# Side-chain substitutions in a minibinder against FliW

The surface this binder covers on FliW, a flagellar assembly factor from Paenibacillus, is a patch of strands bordered by loops. The strands contribute mostly hydrophobic side chains, including leucines, isoleucines and a phenylalanine, while the loops add a tyrosine and a mix of polar and charged groups.

Target sequence: MSHQGNDIGTRLIESKSYGALEVTDNQIYHLELGVIGVSSIHEYALIPLEDTPFHLLHALNEDVSFITISAYETVKDYHFEINDEVVELLQVQNPEEILVLLIVNIQEDQLYLNLKAPILLAPTSRQACQFIIHDQDLPIRHLLQRKGE

Starting minibinder, 94 residues: MKIEGVAVEVIPGKDGKSKRLFMVIKDGDKVLRIDVAKGFEEKMREILKEADIKELIRQLLSLQRMARLAEGKDKEKAKKIAEVAKRRLASLIQ

All structures and binding outcomes here are computational estimates, and none has been measured.

The binder meets the target mainly through two helices. Helix 2 lays I53, I57, L60 and L61 across target Y18, L49, F54, L56, I67, I106 and L111. Helix 3 puts L89 and I93 on target F54 and pairs K86 with target D51. On strand 1, binder V6 forms a backbone hydrogen bond with target S17. Each mutant is built on and compared with the baseline, meaning the best design so far.

## E4D/L60D

The E4D/L60D mutant's predicted affinity is far lower than the baseline's. Binder E4, in a loop, only grazes target S17, whereas L60 on helix 2 rests against target L49. The mutant cannot be placed on the target with confidence, so there are no new contacts to read.

E4D keeps its charge and loses one methylene. L60D puts a carboxylate, which is costly to strip of water, beside a leucine. That makes L60D the likelier cause, although the pair does not separate them.

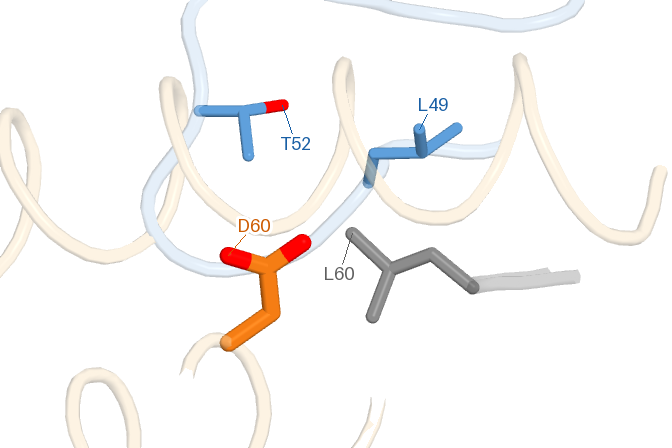
Binder L60D laid onto the baseline pose near target L49 and T52, with the old side chain gray, the new one orange and target residues blue. The close-ups each come from a single predicted structure, whose polar contacts are dashed; a bond that most other predictions lack is treated as absent in the text.

## L89A

L89A gives a large predicted loss of affinity. Binder L89 reaches from helix 3 to target F54, a ring also contacted by binder I57 and I93. With alanine there, no reliable bound arrangement emerges. A methyl group is probably too short to complete the hydrophobic cluster around the ring.

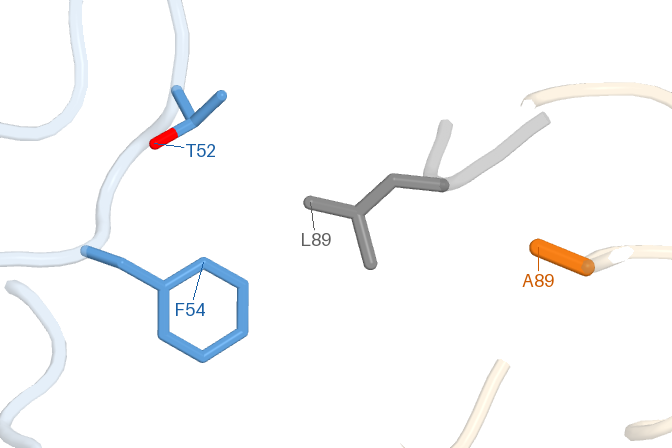
Binder L89A superimposed on the baseline pose, with target T52 and F54.

## I53Q

For I53Q, modelled affinity is severely compromised. Binder I53 on helix 2 sits against target I106, D109 and L111, and its backbone hydrogen-bonds to D109. Glutamine touches the same residues and bonds to the backbone of D109. Elsewhere, binder K54 loses its contact with target I106, and binder K86 gains a hydrogen bond to the backbone of target E50.

Keeping the same neighbours is evidently not enough. An amide is presumably a poor replacement for a branched hydrocarbon between an isoleucine and a leucine.

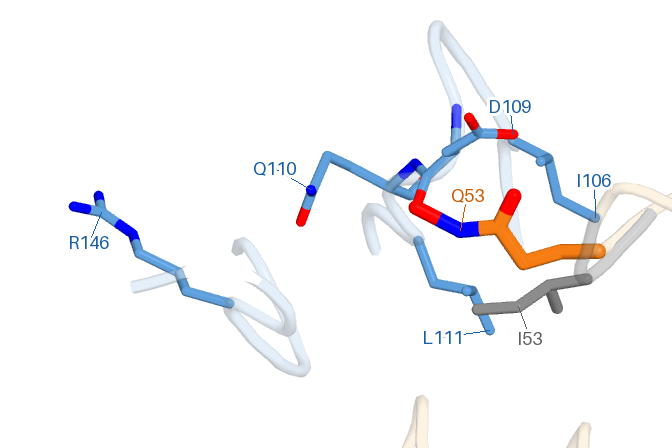
Binder I53Q among target I106, D109, Q110, L111 and R146.

## L92G

Predicted affinity is much lower with L92G. Binder L92 on helix 3 makes only glancing contact with target R146, yet the glycine mutant has no dependable pose. So small a contact does not explain the result. Glycine's flexibility may weaken the helix that presents binder L89 and I93.

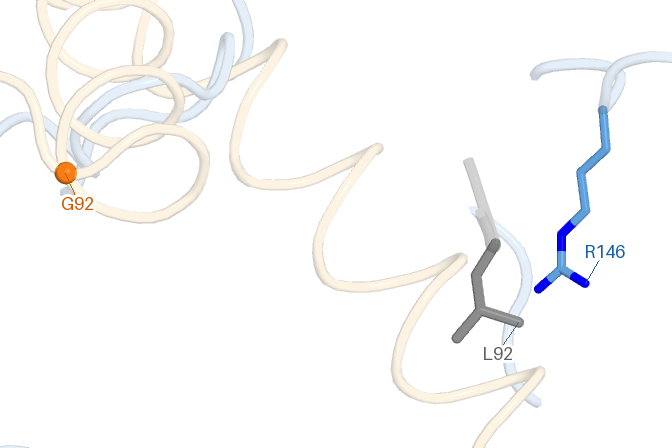
Binder L92G overlaid on the baseline pose beside target R146.

## L89F

L89F brings a large loss in computed affinity. The original helix 3 leucine lies against target F54, and the mutant yields no trustworthy complex in which to look for ring stacking. Since alanine and phenylalanine both fare badly, this position seems to need a particular size and shape as well as hydrophobicity.

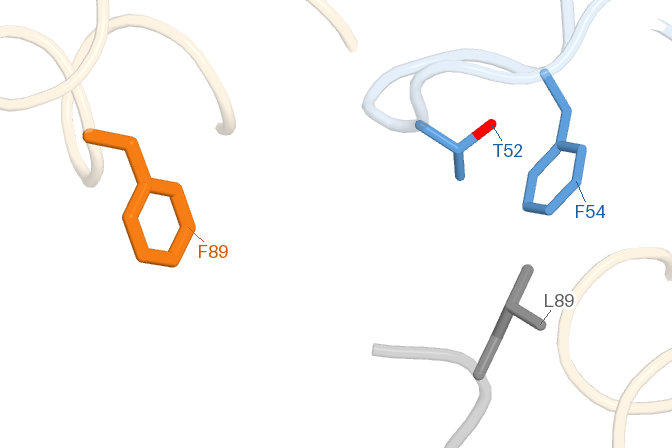
Binder L89F laid onto the baseline pose, next to target T52 and F54.

## I57V/L60D

With I57V/L60D, expected binding is heavily compromised. Both positions are on helix 2, where I57 contacts target L49, F54 and I67, and L60 also covers target L49. The mutant's placement is too uncertain to assign contacts.

Valine trims a carbon from a central side chain, and aspartate brings charge to the same patch. Both mutants containing L60D fare very poorly, which casts suspicion on the aspartate but leaves the effect of I57V unknown.

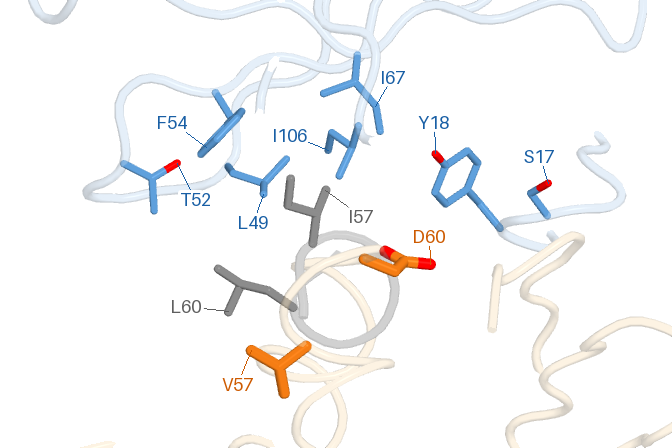
Binder I57V/L60D overlaid on the baseline pose, with target residues including L49, F54 and I67.

## K54A/L89A

The K54A/L89A mutant is predicted to bind far more weakly than the baseline. It shortens binder K54, which leans on target I106 from helix 2, and binder L89, which meets target F54. No convincing pose results. L89A alone already does comparable damage, so this says little about K54A.

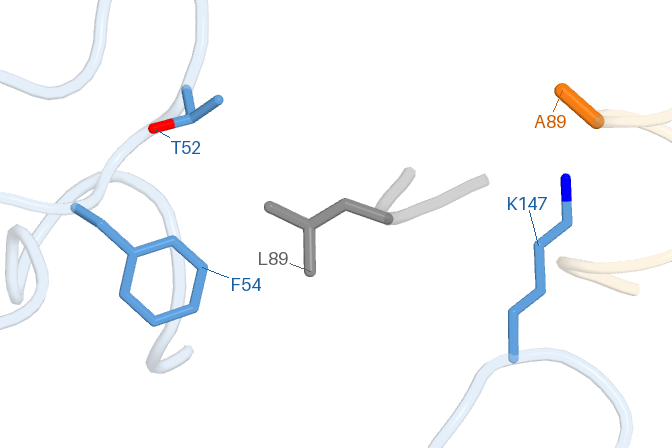
Binder L89A from K54A/L89A, laid onto the baseline pose near target T52, F54 and K147.

## I53R/Q94Y

I53R/Q94Y comes out as a predicted affinity loss. Binder R53 keeps contact with target D109 and L111 and adds a salt bridge to D109, but it gives up target I106 and brings its positive charge near target R146. At the binder's C terminus, tyrosine brushes target K147 just as glutamine does.

The contact changes point to position 53, where a salt bridge may not repay lost hydrophobic packing and added repulsion, though Q94Y could contribute.

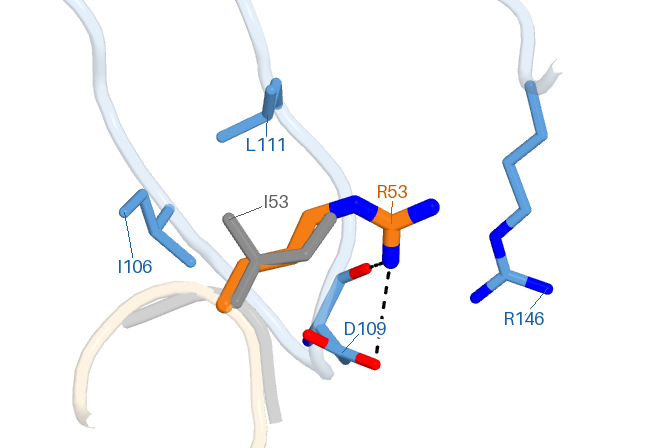
Binder I53R with target I106, D109, L111 and R146.

## Q94R

For Q94R, modelled affinity is essentially unaltered. The binder's terminal residue trades a marginal contact with target K147 for one with target Q145, and binder E4 gains a backbone hydrogen bond with target S17. The side chain at 94 appears too loosely engaged to matter much, and the starting design remains the baseline.

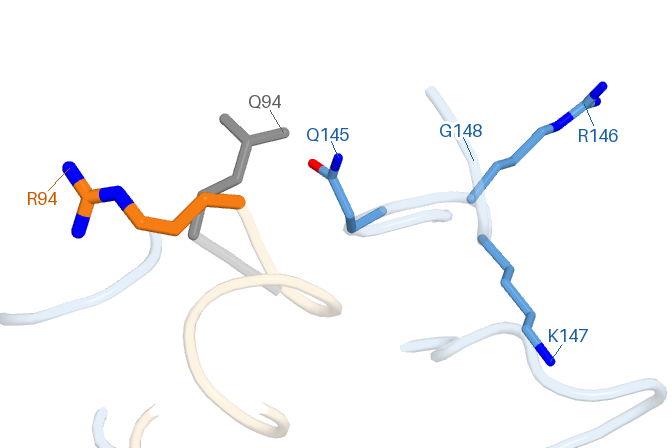
Binder Q94R alongside target Q145, R146, K147 and G148.

## K54D/Q64R

Computed affinity is lower for K54D/Q64R, a pair on helix 2. Binder R64 reproduces what glutamine does, lying against target L49 and E50 and hydrogen-bonding to the E50 backbone. Binder D54, however, scarcely reaches target I67 and I106, whereas lysine rests on I106. Losing lysine's long hydrocarbon stem is a plausible cause, but neither substitution is tested alone.

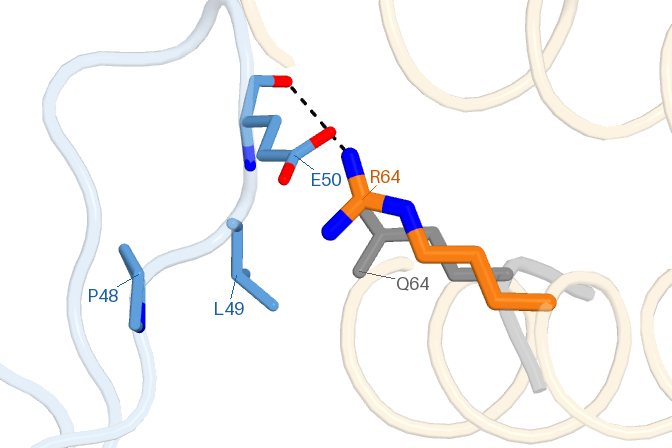
Binder Q64R beside target P48, L49 and E50.

## D52L

D52L produces a large predicted drop in affinity. Binder D52, in the loop before helix 2, sits near the like charge of target D109, so removing it might look helpful. Leucine, however, finds no stable partner, and the binder shifts. Binder E46, K49 and E50 pick up target Q107, D109 and I106, respectively, while binder K54, I57 and L60 lose target I106, F54 and L49.

Aspartate often caps the start of a helix, and such a structural role could outweigh the repulsion here.

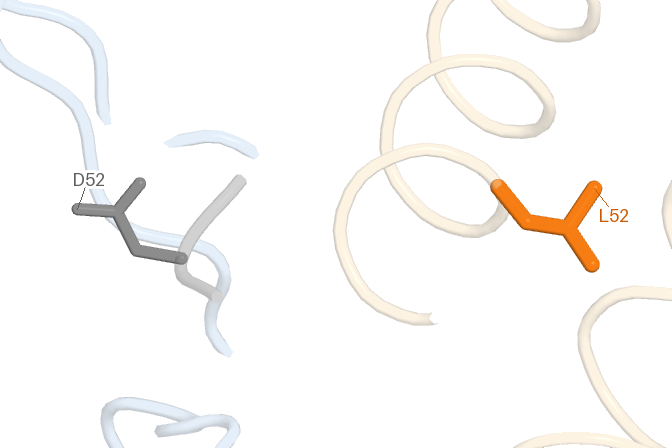
Binder D52L, with the old binder laid onto the new pose and no target residue close enough to draw.

## L61A

With L61A, predicted affinity is improved. Binder L61 on helix 2 contacts target Y18, L49 and L56, while alanine retains only Y18. At the end of the chain, binder Q94 gains a backbone hydrogen bond with target K147.

The lost contacts do not explain a gain. One possibility is that leucine crowds this spot and alanine lets the binder seat better. L61A is carried forward into the new baseline.

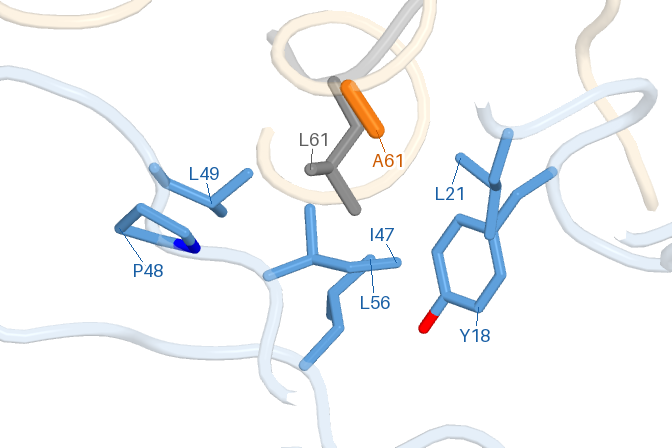
Binder L61A with surrounding target residues, including Y18, L49 and L56.

## G5E

The G5E mutant's expected affinity is about the same as that of the L61A baseline. Binder G5, in a loop, skims target K16 and S17, and glutamate makes fuller contact with K16. The charges are complementary, but no salt bridge appears, and a contact at this edge probably adds little. G5E is not kept.

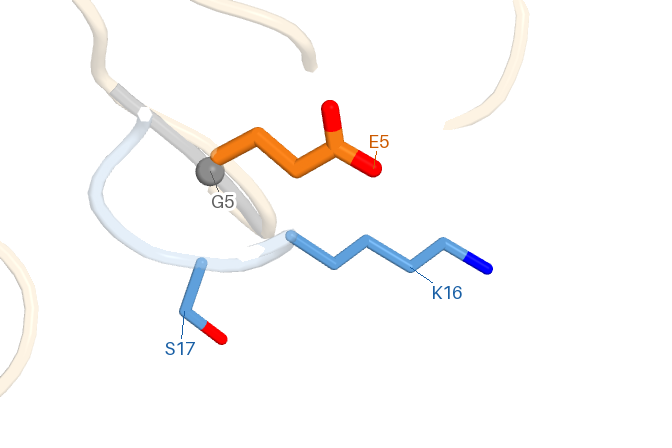
Binder G5E near target K16 and S17.

## K86L

K86L leads to a loss of modelled affinity. Binder K86 on helix 3 both lies against target D51 and forms a salt bridge with it. Leucine preserves the contact but cannot pair with the charge. Binder Q64 also loses a hydrogen bond to the backbone of target P48. The simplest reading is that this acidic loop prefers a positive neighbour to a purely hydrophobic one.

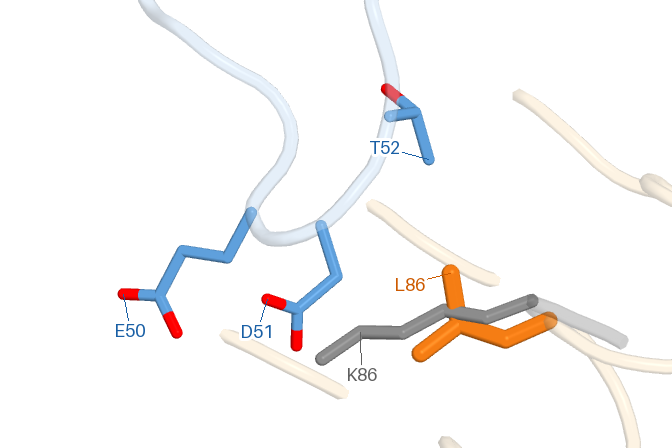
Binder K86L facing target E50, D51 and T52.

## I93Y

I93Y leaves predicted affinity roughly unaltered. In the baseline, binder I93 on helix 3 contacts target P53 and F54, and tyrosine does the same. There seems to be room for a ring here, unlike at binder position 89, but no evident reward for it. Isoleucine stays.

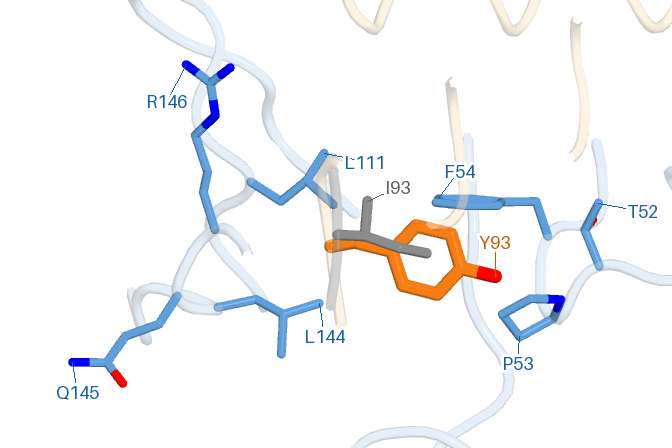
Binder I93Y with nearby target residues, including P53, F54 and L111.

## A90L/L92K

Predicted affinity is higher for A90L/L92K, both on helix 3. Binder A90 has no consistent target contact, whereas leucine reaches target T52. Binder L92 only brushes target Q145 and R146, whereas K92 forms a salt bridge with target D109 and hydrogen-bonds through its backbone to R146. Binder E83 is no longer close to the like charge of target D51, and binder Q64 loses its bond to target P48.

Either substitution, or both, could account for the gain. Lysine also suits a helix far better than glycine does, which may explain the contrast with L92G. Both substitutions join L61A in the baseline.

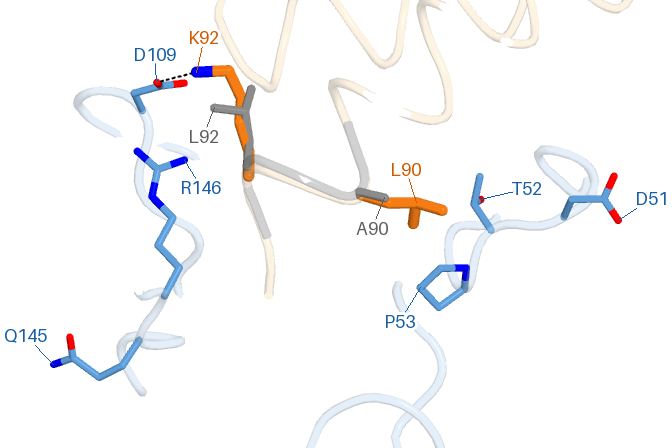
Binder A90L/L92K with target residues including T52, D109 and R146.

## E4H/L60M

E4H/L60M results in a computed affinity loss. In this baseline, binder E4 shares a backbone hydrogen bond with target K16. Histidine holds no steady contact, and the neighbouring bond from binder V6 to target S17 disappears too. Binder M60 keeps target L49 and adds T52, while binder Q64 regains its bond to target P48 and binder R68 forms a salt bridge with target E22.

The lost backbone pairing may outweigh these additions, or flexible methionine may fit less well than leucine. Neither substitution is kept.

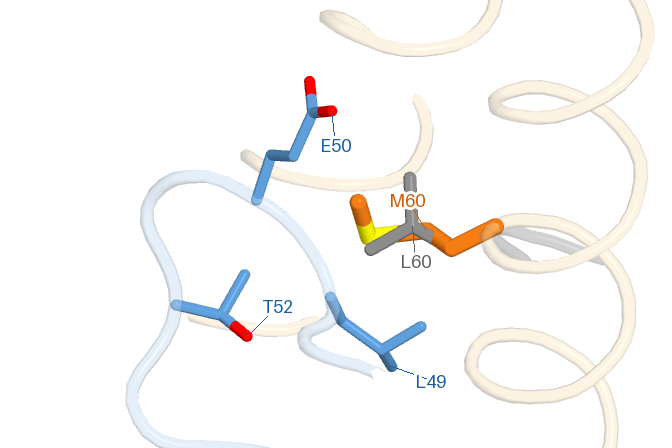
Binder L60M beside target L49, E50 and T52.

## L61A/A90L/L92K and what FliW asks of a binder

The best design in the series carries L61A/A90L/L92K. Its interface is modelled with confidence, and its predicted binding is far better than that of the starting design.

Its sequence: MKIEGVAVEVIPGKDGKSKRLFMVIKDGDKVLRIDVAKGFEEKMREILKEADIKELIRQLASLQRMARLAEGKDKEKAKKIAEVAKRRLLSKIQ

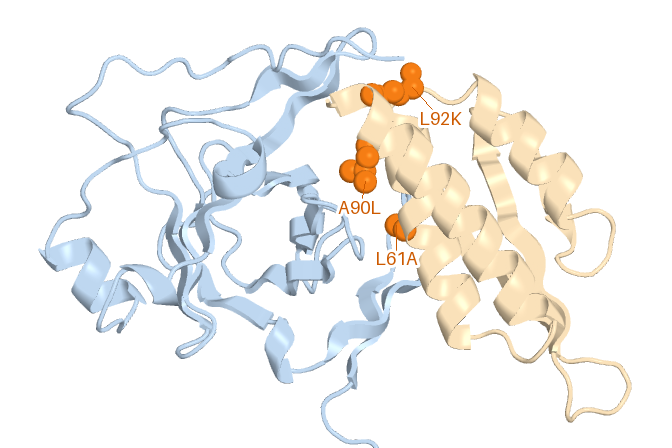
The whole complex, with the target pale blue, the binder pale orange and the L61A/A90L/L92K side chains as orange spheres.

The predictions favor an aliphatic core of well-matched side chains: binder I53 against target I106 and L111, binder I57 and L60 over target L49, and binder I57, L89 and I93 around target F54. Size matters differently at each site. Binder position 89 prefers leucine to both alanine and phenylalanine, 93 accepts isoleucine or tyrosine, and 61 does better with alanine than with leucine.

Around that core, they favor lysines near the target's acidic loops, with binder K86 beside target D51 and binder K92 paired with target D109. K92 is supported only together with binder L90 on target T52, and K86 touches D51 without a salt bridge in the best design. Backbone hydrogen bonds from binder E4, V6 and Q94 to target K16, S17 and K147 line the edges of the interface.

The same predictions argue against polar or charged replacements at binder position 53, glycine at 92 and leucine at 52 or 86. They probably also disfavor aspartate at 54 or 60, though that evidence comes only from paired substitutions. Added contacts alone do not ensure better predicted binding, so the safer substitutions are likely those that preserve the hydrophobic fit and the helices presenting it.